# Changing a nanobody against 6-carboxy-5,6,7,8-tetrahydropterin synthase

The target was the bacterial enzyme 6-carboxy-5,6,7,8-tetrahydropterin synthase, and the binder was a 114-residue nanobody.

Target sequence: MTTTIAKDFRWEMGHRLPFHNGLCKNIHGHSYKLRVELEGELDNNGMVIDFYDISTIVQPIIDKLDHAFICDEQDSVMIEFFLTNPMKTEVVPFVTTAENICNWLLEQIKEQLLQNPRIHRIAVRLHETEHSYAERSVVIK

Starting nanobody: QVQLVESGGGLVQAGGSLRLSCAASGSLEEFEVVGWYRQAPGKQRELVAAILGGDFIIYADSVKGRFTLSRDNAKNTVYLQMNSLKPEDTAVYYCNVLSDKKYWGQGTQVTVSS

This is the structural model for those sequences.
Amino acid sequence: MTTTIAKDFRWEMGHRLPFHNGLCKNIHGHSYKLRVELEGELDNNGMVIDFYDISTIVQPIIDKLDHAFICDEQDSVMIEFFLTNPMKTEVVPFVTTAENICNWLLEQIKEQLLQNPRIHRIAVRLHETEHSYAERSVVIK
Amino acid sequence: QVQLVESGGGLVQAGGSLRLSCAASGSLEEFEVVGWYRQAPGKQRELVAAILGGDFIIYADSVKGRFTLSRDNAKNTVYLQMNSLKPEDTAVYYCNVLSDKKYWGQGTQVTVSS
């Protein structure tokens, strides 16, 4: 028998999609919302994991992204700009779609939870707006 | 204020190697850009290599494959390993960190003899 718990995180982040034929090729930002779900077995205290421990894993990742520009390493225009105009930036090896950011966040969170014997499944849902999101999950055991 | 202390420059024959070091007085993780520039006599200062946006490293085309940029966050030190040196690599090499302000080291001379 497993139980699912979840915690939400929010931050402000800028990006652009250089390949885009519409407005997303321009620099813009979103108020991102991330829901982290953990499904697992209860411990002796009746918890899957302490909510504080979820925050300890996730918040440092969010702190690197909050008020940053997430930048595809292939976006040479923005890479050259940031080399001479220092701003908070996170450079990544992928096009910064919600889908790719979501997958990347899942992998980082998963890496911190692989050793927990009671966690069976991790799911993340990333909203760029109230009405659009990407969702990804992984079964650990 | 951030202080940068550079070392490792000198005279070397073509094909040789040098390793430059730059020790920072503060945490390297707090800087948006960390790297090296160089300036040859009569030329403009040019990028050699930099770390930005976390752990992304960019190299000038002229040094790609020969130079390696790395850092040791525990020692607050950035390194430039320079292999297969050429006379055209002769320059003053400057350590550079960027945050709200741009900070430069004093420079270290690298001279590559033919």
């Amino acid at each position: 028998m497993t139980t699912t718990i979840a915690k939400d995180f929010r931050w402000e982040m800028g990006h652009r999609l250089p390949f885009h034929n519409g407005l997303c090729k321009n620099i813009h930002g979103h108020s991102y919302k991330l829901r982290v779900e953990l499904e697992g077995e209860l411990d002796n205290n009746g918890m899957v994991i302490d909510f504080y421990d979820i925050s300890t894993i996730v918040q440092p990742i969010i702190d690197k992204l909050d008020h940053a520009f997430i930048c595809d390493e292939q976006d040479s225009v923005m890479i050259e700009f940031f080399l001479t105009n220092p701003m908070k930036t996170e450079v990544v090896p992928f096009v910064t779609t919600a889908e790719n950011i979501c997958n990347w966040l899942l992998e980082q969170i998963k890496e911190q939870l692989l050793q927990n014997p009671r966690i069976h499944r991790i799911a993340v849902r990333l909203h760029e707006t109230e009405h659009s999101y990407a969702e990804r999950s992984v079964v650990i055991k | 204020q951030v202080q940068l202390v550079e070392s490792g420059g000198g005279l070397v024959q073509a094909g040789g190697s040098l390793r430059l070091s730059c020790a920072a007085s503060g945490s390297l993780e707090e800087f948006e850009v960390v790297g090296w520039y160089r300036q040859a006599p009569g030329k403009q200062r040019e990028l050699v290599a930099a770390i930005l946006g976390g752990d992304f490293i960019i190299y000038a085309d002229s040094v790609k494959g020969r130079f390696t940029l790395s850092r040791d966050n525990a020692k607050n030190t950035v390194y430039l390993q320079m292999n297969s040196l050429k006379p055209e690599d002769t320059a003053v090499y400057y350590c550079n960190v960027l945050s709200d302000k741009k900070y430069w080291g004093q420079g270290t001379q690298v001279t590559v003899s033919s």

The site on the target comprised helix residues Lys64, Ile79, Phe82, Leu83 and Thr84, strand residues Thr89, Glu90 and Val91, and loop residues Glu73, Pro86, Met87 and Lys88. Numbering is sequential along each chain and follows no antibody scheme.

All structures and outcomes here were computed, not measured. Each design was built on and compared with the template, meaning the best design so far.

Design 1. In the binder's CDR2, Gly53 was changed to Tyr and Phe56 to Leu. Gly53 had shared a backbone hydrogen bond with target Val91, and Phe56 had rested against target Glu73, Ile79 and Val91. The pair was predicted to reduce affinity, and the template stayed. No reliable pose emerged; crowding at 53 or loss of the ring at 56 could have been responsible.

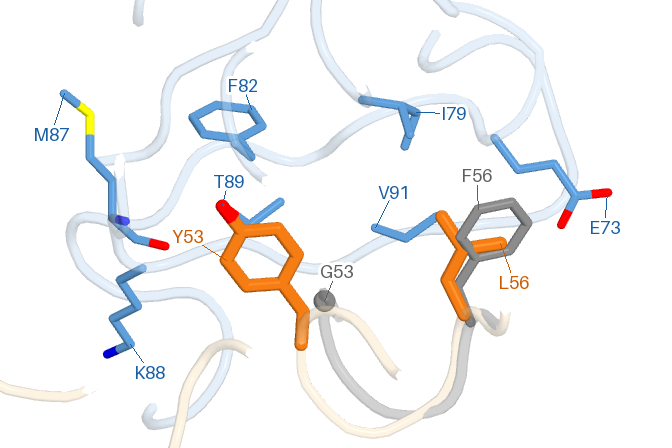
Gly53 to Tyr and Phe56 to Leu, overlaid on the earlier pose near target Glu73, Ile79, Thr89 and Val91, with old side chains gray, new ones orange and target residues blue. In every panel, a dashed line is a polar contact in that particular model; the text counts only contacts that most of the models share.

Design 2. CDR2 Gly54, which grazed target Thr89, was changed to Asn. The binder was predicted to hold on more loosely than the template, so the change was dropped. It could not be placed with confidence, leaving the cause unclear.

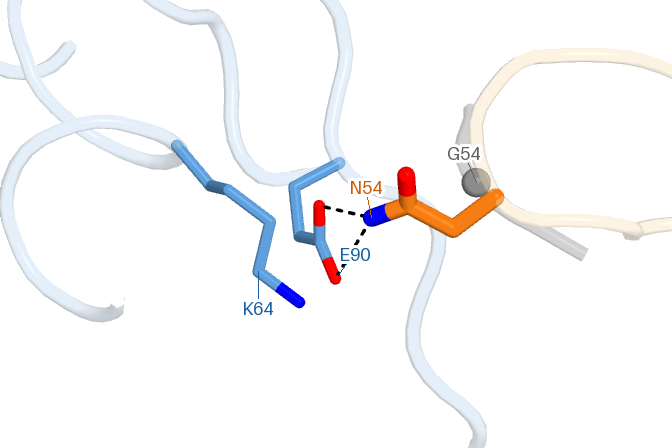
Gly54 to Asn, with target Lys64 and Glu90.

Design 3. The changes were Glu32 to Asp in CDR1, Gly54 to Thr in CDR2 and Ser99 to Gly in CDR3. Glu32 had lain against target Pro86 and Met87, while Gly54 and Ser99 had brushed target Thr89 and Pro86, respectively. According to the model, the set increased binding, and this became the template. Asp32 and Gly99 kept the old contacts, and Thr54 hydrogen-bonded to target Glu90. Binder Val33 and Leu52 gained contact with target Pro86 and Ile79, respectively, while Gly53 lost its backbone bond. The threonine hydroxyl plausibly suited the acidic Glu90, but no change was tested alone.

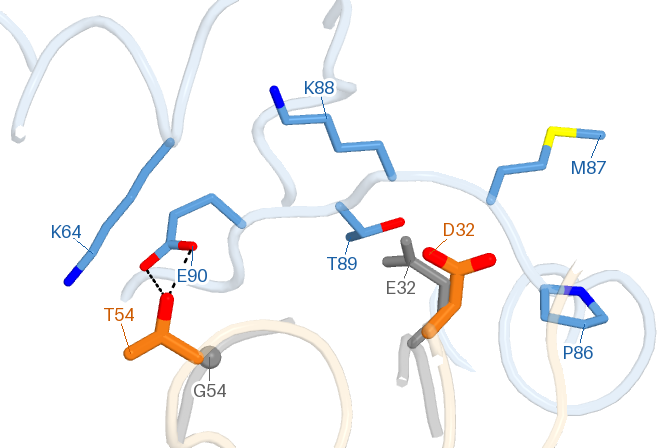
Glu32 to Asp and Gly54 to Thr, with target Pro86, Met87, Thr89 and Glu90.

Design 4. CDR2 Leu52, nestled against target Ile79, Phe82 and Val91, was changed to Ile. With this change present, the binder's hold was expected to loosen greatly, and Leu stayed. There was no dependable pose. Isoleucine is similarly hydrophobic but branches nearer the backbone, so shape probably mattered.

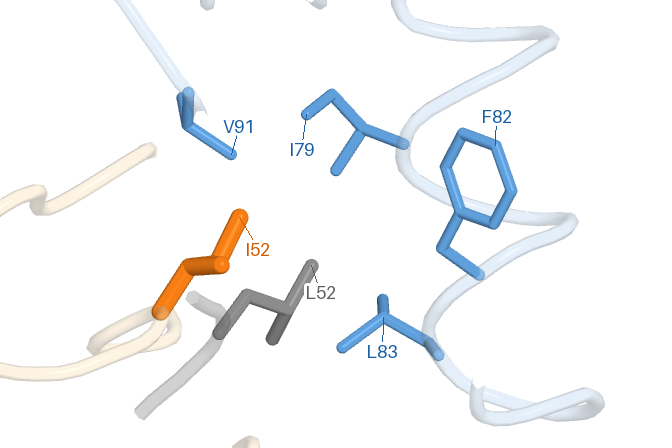
Leu52 to Ile, with target Ile79, Phe82, Leu83 and Val91.

Design 5. Binder Leu52 was changed to Asn, Ile58 to Val and Lys102 to Thr. Leu52 had occupied the same hydrophobic patch, CDR2 Ile58 had touched target Leu83, and CDR3 Lys102 had skimmed target Thr84. The combination was computed to be strongly affinity-reducing and was discarded. No pose was trustworthy, although a polar amide amid nonpolar side chains was a likely burden.

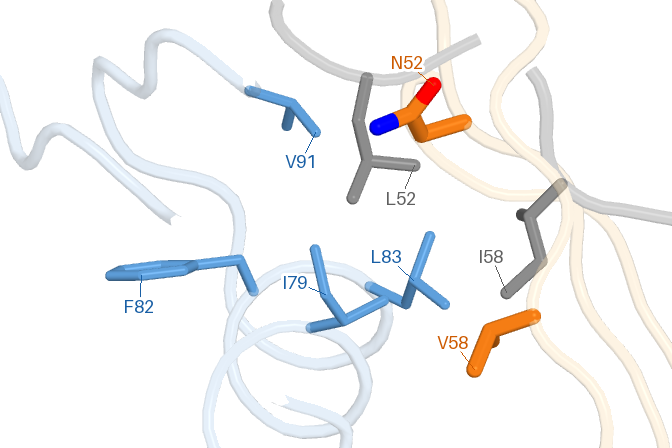
Leu52 to Asn and Ile58 to Val, with target Ile79, Phe82, Leu83 and Val91.

Design 6. Binder Lys102, in marginal contact with target Thr84, was changed to Glu. The modelled binder held on more tightly than the template and replaced it. Glu102 had no lasting target contact, but the pose shifted. Binder Asp32 moved from target Pro86 and Met87 to Lys88, binder Val33 traded target Leu83 for Met87, and framework Leu47 met target Leu83. The charge reversal may have acted indirectly; the contacts did not show how.

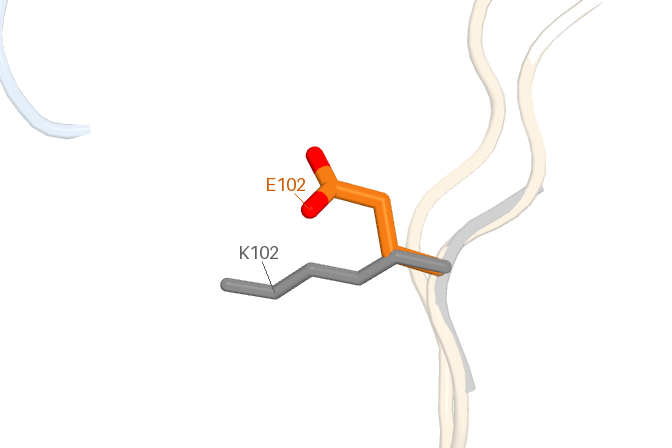
Lys102 to Glu, with the old binder overlaid on the new pose and no target residue near enough to draw.

Design 7. Binder Thr54, hydrogen-bonded to target Glu90 through both backbone and side chain, was changed to His. In the model this sharply decreased binding, so Thr stayed. His54 kept a hydrogen bond to Glu90 and pressed against target Lys64. The pose shifted, and binder Gly53 lost a backbone bond with target Thr89. The ring may have been too large to sit as threonine did.

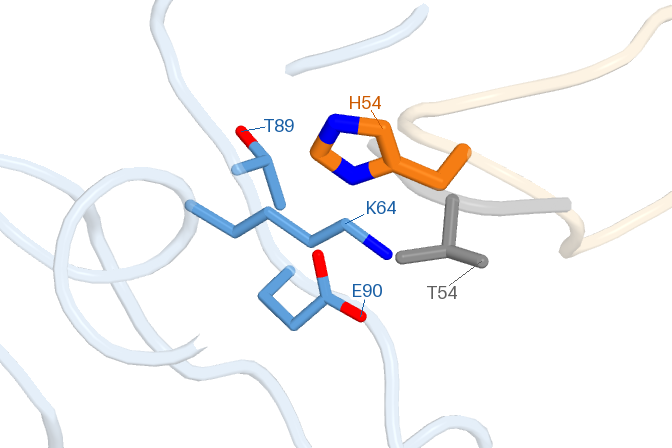
Thr54 to His, with target Lys64, Thr89 and Glu90.

Design 8. Binder Ile58, which leaned on target Leu83, was changed to Phe. With Phe in place, the hold was expected to remain about the same, and the template was retained. Phe58 also touched Leu83, while a shift in pose rearranged the CDR1 contacts. This position apparently tolerated a larger hydrophobic group without profiting from it.

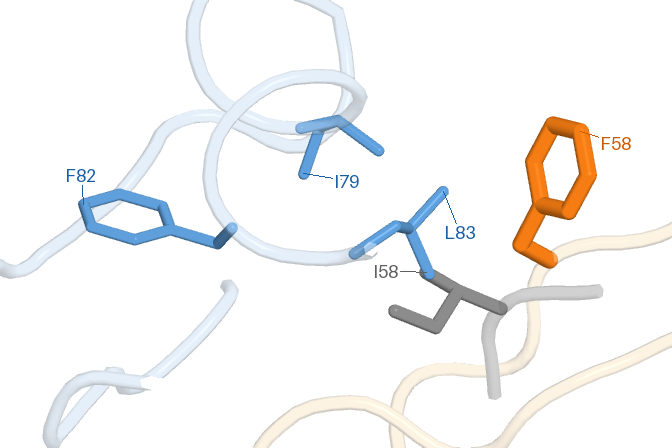
Ile58 to Phe, with target Ile79, Phe82 and Leu83.

Design 9. Binder Phe56, lying across target Glu73, Ile79 and Val91, was changed to Trp. The change was predicted to reduce affinity severely and was rejected. No convincing pose was found. An aromatic ring was evidently not sufficient, and the larger indole may not have fitted.

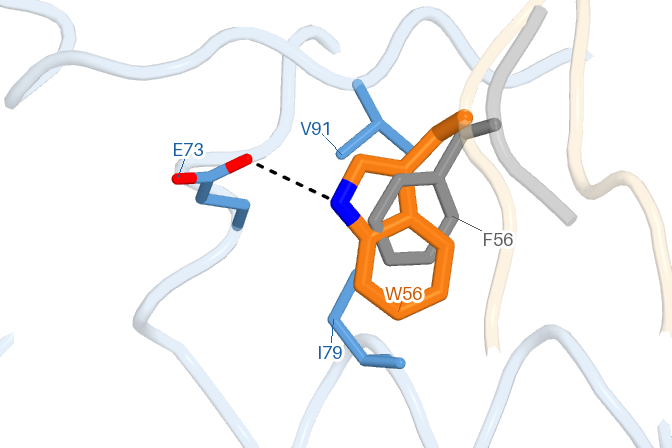
Phe56 to Trp, with target Glu73, Ile79 and Val91.

Design 10. Binder Asp32, which touched target Lys88, was changed to Asn, and Phe56, on target Glu73, Ile79 and Val91, to Leu. The binder was predicted to hold on far more loosely than the template, which stayed. Its placement was uncertain. Leu56 had now appeared in two losing designs, casting suspicion on it without isolating it.

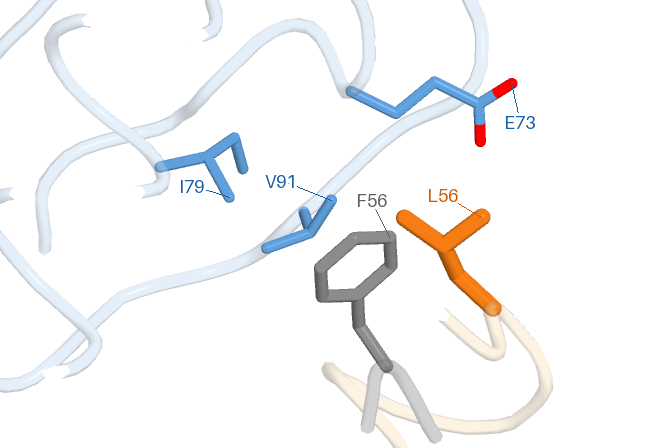
Phe56 to Leu, with target Glu73, Ile79 and Val91.

Design 11. Binder Thr54, the hydrogen-bond partner of target Glu90, was changed to Gln. The model showed a large decrease in binding, and the change was dropped. Gln54 lay against target Lys64 and no longer bonded to Glu90. Its longer side chain probably carried the polar group past that partner.

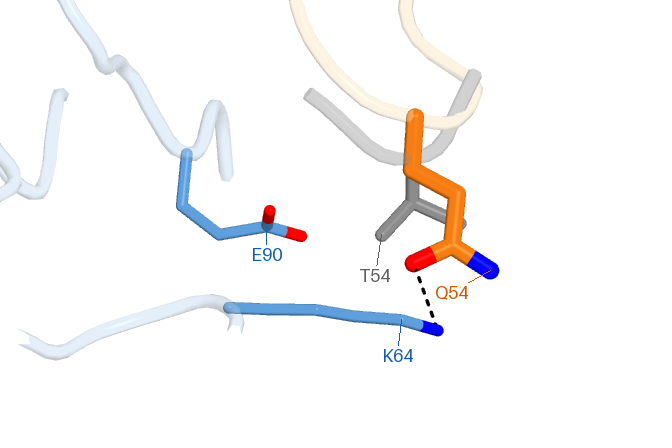
Thr54 to Gln, with target Lys64 and Glu90.

Design 12. Binder Asp32 was changed to Lys, Phe56 to Ser and Leu98 to Phe. Asp32 had touched target Lys88, Phe56 had covered its usual patch, and CDR3 Leu98 had grazed target Pro86 and Met87. With all three present, the hold was expected to loosen markedly, and none was kept. In a shifted pose, Lys32 met target Pro86 and Met87, and Phe98 met target Thr84 and Pro86. Ser56 touched target Val91 and hydrogen-bonded to its backbone, but reached neither Glu73 nor Ile79. That lost coverage was one plausible cost.

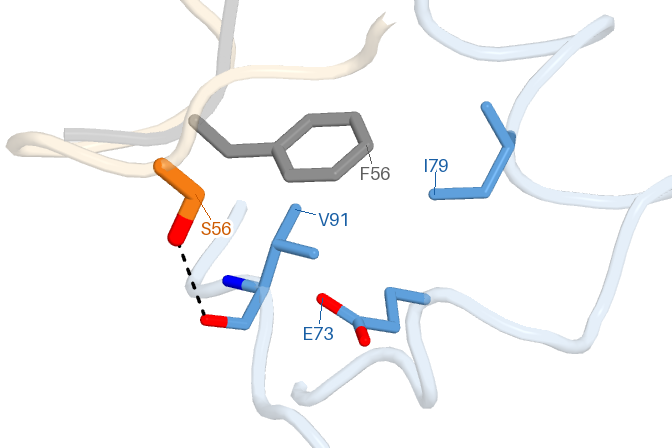
Phe56 to Ser, with target Glu73, Ile79 and Val91.

Design 13. Binder Leu98, only lightly touching target Pro86 and Met87, was changed to Ala. This was predicted to be an affinity-enhancing change and was carried forward. Ala98 settled against Pro86, binder Asp32 returned from target Lys88 to Pro86 and Met87, and binder Leu52 regained target Ile79. Some contacts lapsed, including binder Gly53's backbone bond with target Thr89. The smaller side chain may have let the target loop sit closer.

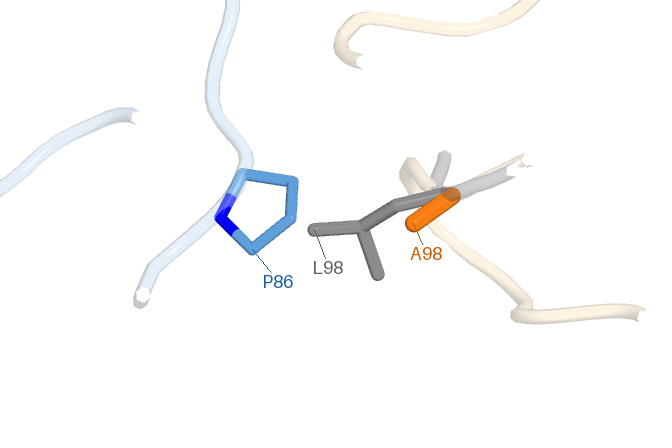
Leu98 to Ala beside target Pro86, with the old binder overlaid on the new pose.

Design 14. Binder Thr54 was changed to Asp, Asp55 to Phe and Ala98 to Tyr. Thr54 had bonded to target Glu90, Asp55 had lacked a stable contact, and Ala98 had rested on target Pro86. The computed hold was much looser than that of the template, which stayed. Asp54 formed a salt bridge with target Lys64 but sat near the likewise negative Glu90. Phe55 found no steady partner, and Tyr98 touched target Thr84 and Pro86. Repulsion at 54 or bulk at 98 could have outweighed the salt bridge.

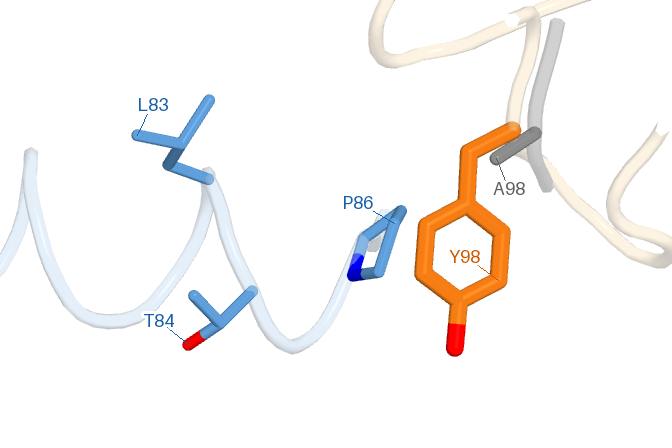
Ala98 to Tyr, with target Leu83, Thr84 and Pro86.

Design 15. CDR1 Val33, which touched target Pro86, was changed to Arg, and CDR2 Ile58, then on target Ile79 and Leu83, to Val. According to the model, the pair increased binding, giving a new template. Arg33 lay along target Leu83 and Pro86 and hydrogen-bonded to the Leu83 backbone. Val58 kept Leu83, which binder Leu52 also gained while leaving target Ile79 and Val91. Arginine's nonpolar stem and hydrogen-bonding tip offered a likely explanation, though Val58 may have contributed.

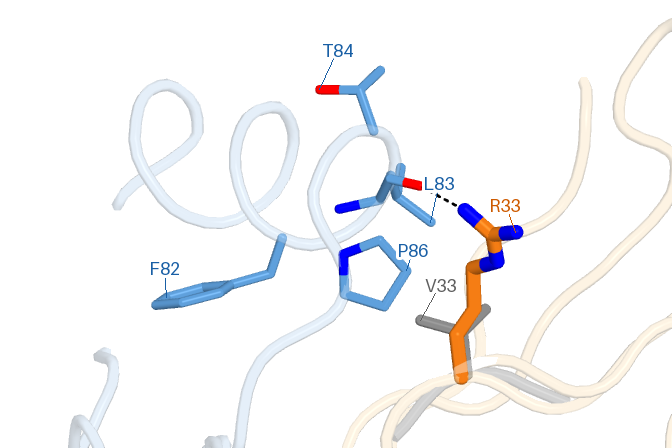
Val33 to Arg, with target Phe82, Leu83, Thr84 and Pro86.

Design 16. Binder Leu52, now seated on target Phe82 and Leu83, was changed to Arg. With Arg there, the hold was predicted to slacken greatly, and Leu was retained. No reliable pose resulted. Burying a long, charged side chain in this hydrophobic patch was probably costly.

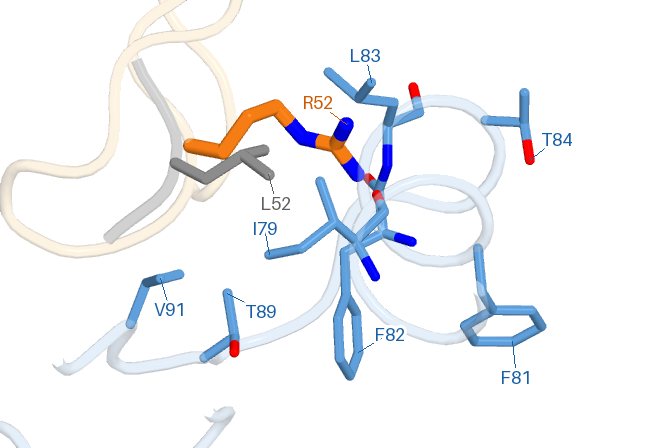
Leu52 to Arg, overlaid on the earlier pose near target Ile79, Phe82, Leu83 and Val91.

Design 17. Binder Gly53, which brushed target Thr89 and Glu90, was changed to Leu. The change was computed to reduce affinity steeply and was discarded. The pose was unresolved, but together with design 1 this suggested little room for a large side chain beside the target strand.

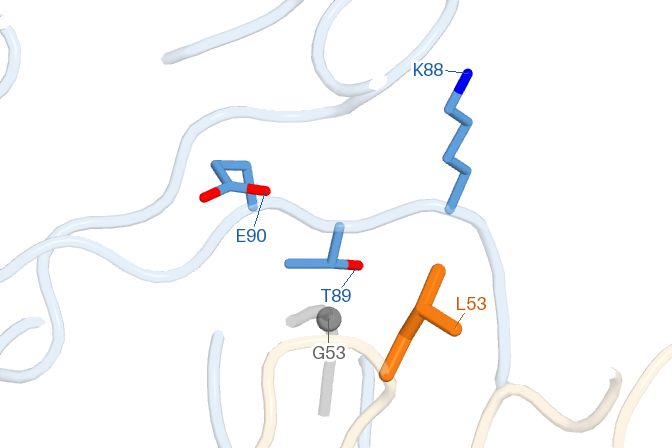
Gly53 to Leu, with target Lys88, Thr89 and Glu90.

Design 18. Binder Leu52 was changed to His, Thr54 to Gly and Val58 to Met. Leu52 had touched target Phe82 and Leu83, Thr54 had bonded to target Glu90, and Val58 had touched Leu83. The modelled binder held on far more loosely than the template, which stayed. His52 and Met58 kept the old contacts and added target Ile79, and binder Gly53 regained its backbone bond with target Val91, but Gly54 lost the bonds to Glu90. That loss or histidine's polarity may have outweighed the extra packing.

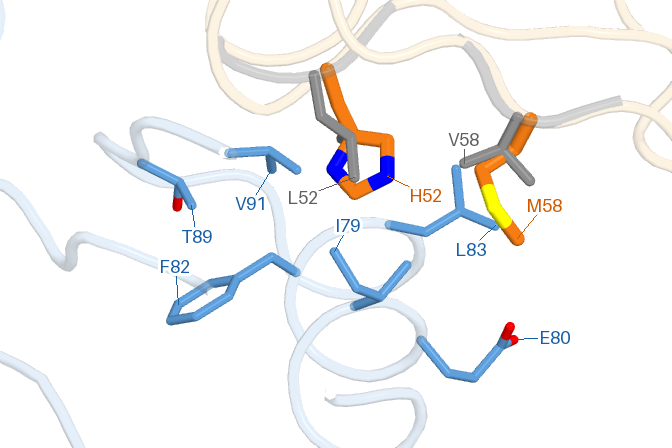
Leu52 to His and Val58 to Met, with target Ile79, Phe82, Leu83 and Val91.

Design 15 was the best overall, with a confidently modelled interface and far better predicted binding than the start. It carried Glu32 to Asp, Val33 to Arg, Gly54 to Thr, Ile58 to Val, Leu98 to Ala, Ser99 to Gly and Lys102 to Glu.

Final nanobody: QVQLVESGGGLVQAGGSLRLSCAASGSLEEFDRVGWYRQAPGKQRELVAAILGTDFIVYADSVKGRFTLSRDNAKNTVYLQMNSLKPEDTAVYYCNVAGDKEYWGQGTQVTVSS

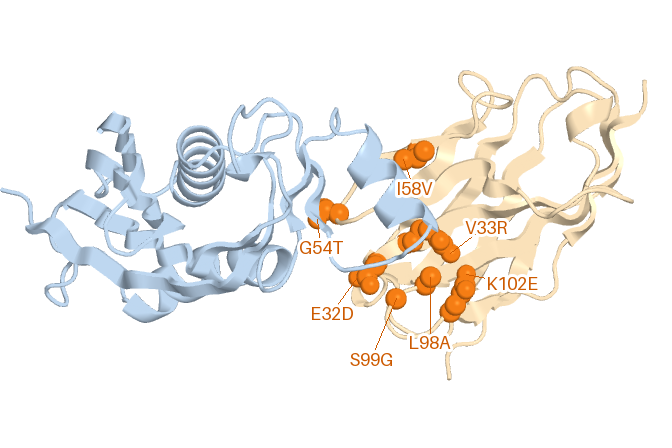
The whole final complex, with the target pale blue, the binder pale orange and side chains that differ from the start as orange spheres.

For this target, the predictions favored a closely fitted hydrophobic CDR2: Leu52 on target Phe82 and Leu83, and Phe56 across target Glu73, Ile79 and Val91. Binder position 58, which joined framework Leu47 on target Leu83, accepted nonpolar side chains of different sizes. Beside the target strand, they favored Gly53 and the short, uncharged Thr54, hydrogen-bonded to target Glu90. Around target Pro86, they favored a small Ala98 in the binder, along with Asp32 and an Arg33 reaching the target's Leu83 backbone, although those two arrived with other changes. Glu was preferred to Lys at binder position 102 despite having no steady contact.

The predictions argued against Ile or Arg at binder position 52, bulk at 53, longer polar side chains at 54 and Trp at 56. Combined changes also cast doubt on Asn or His at 52, Asp or Gly at 54, smaller residues at 56 and aromatic rings at 98.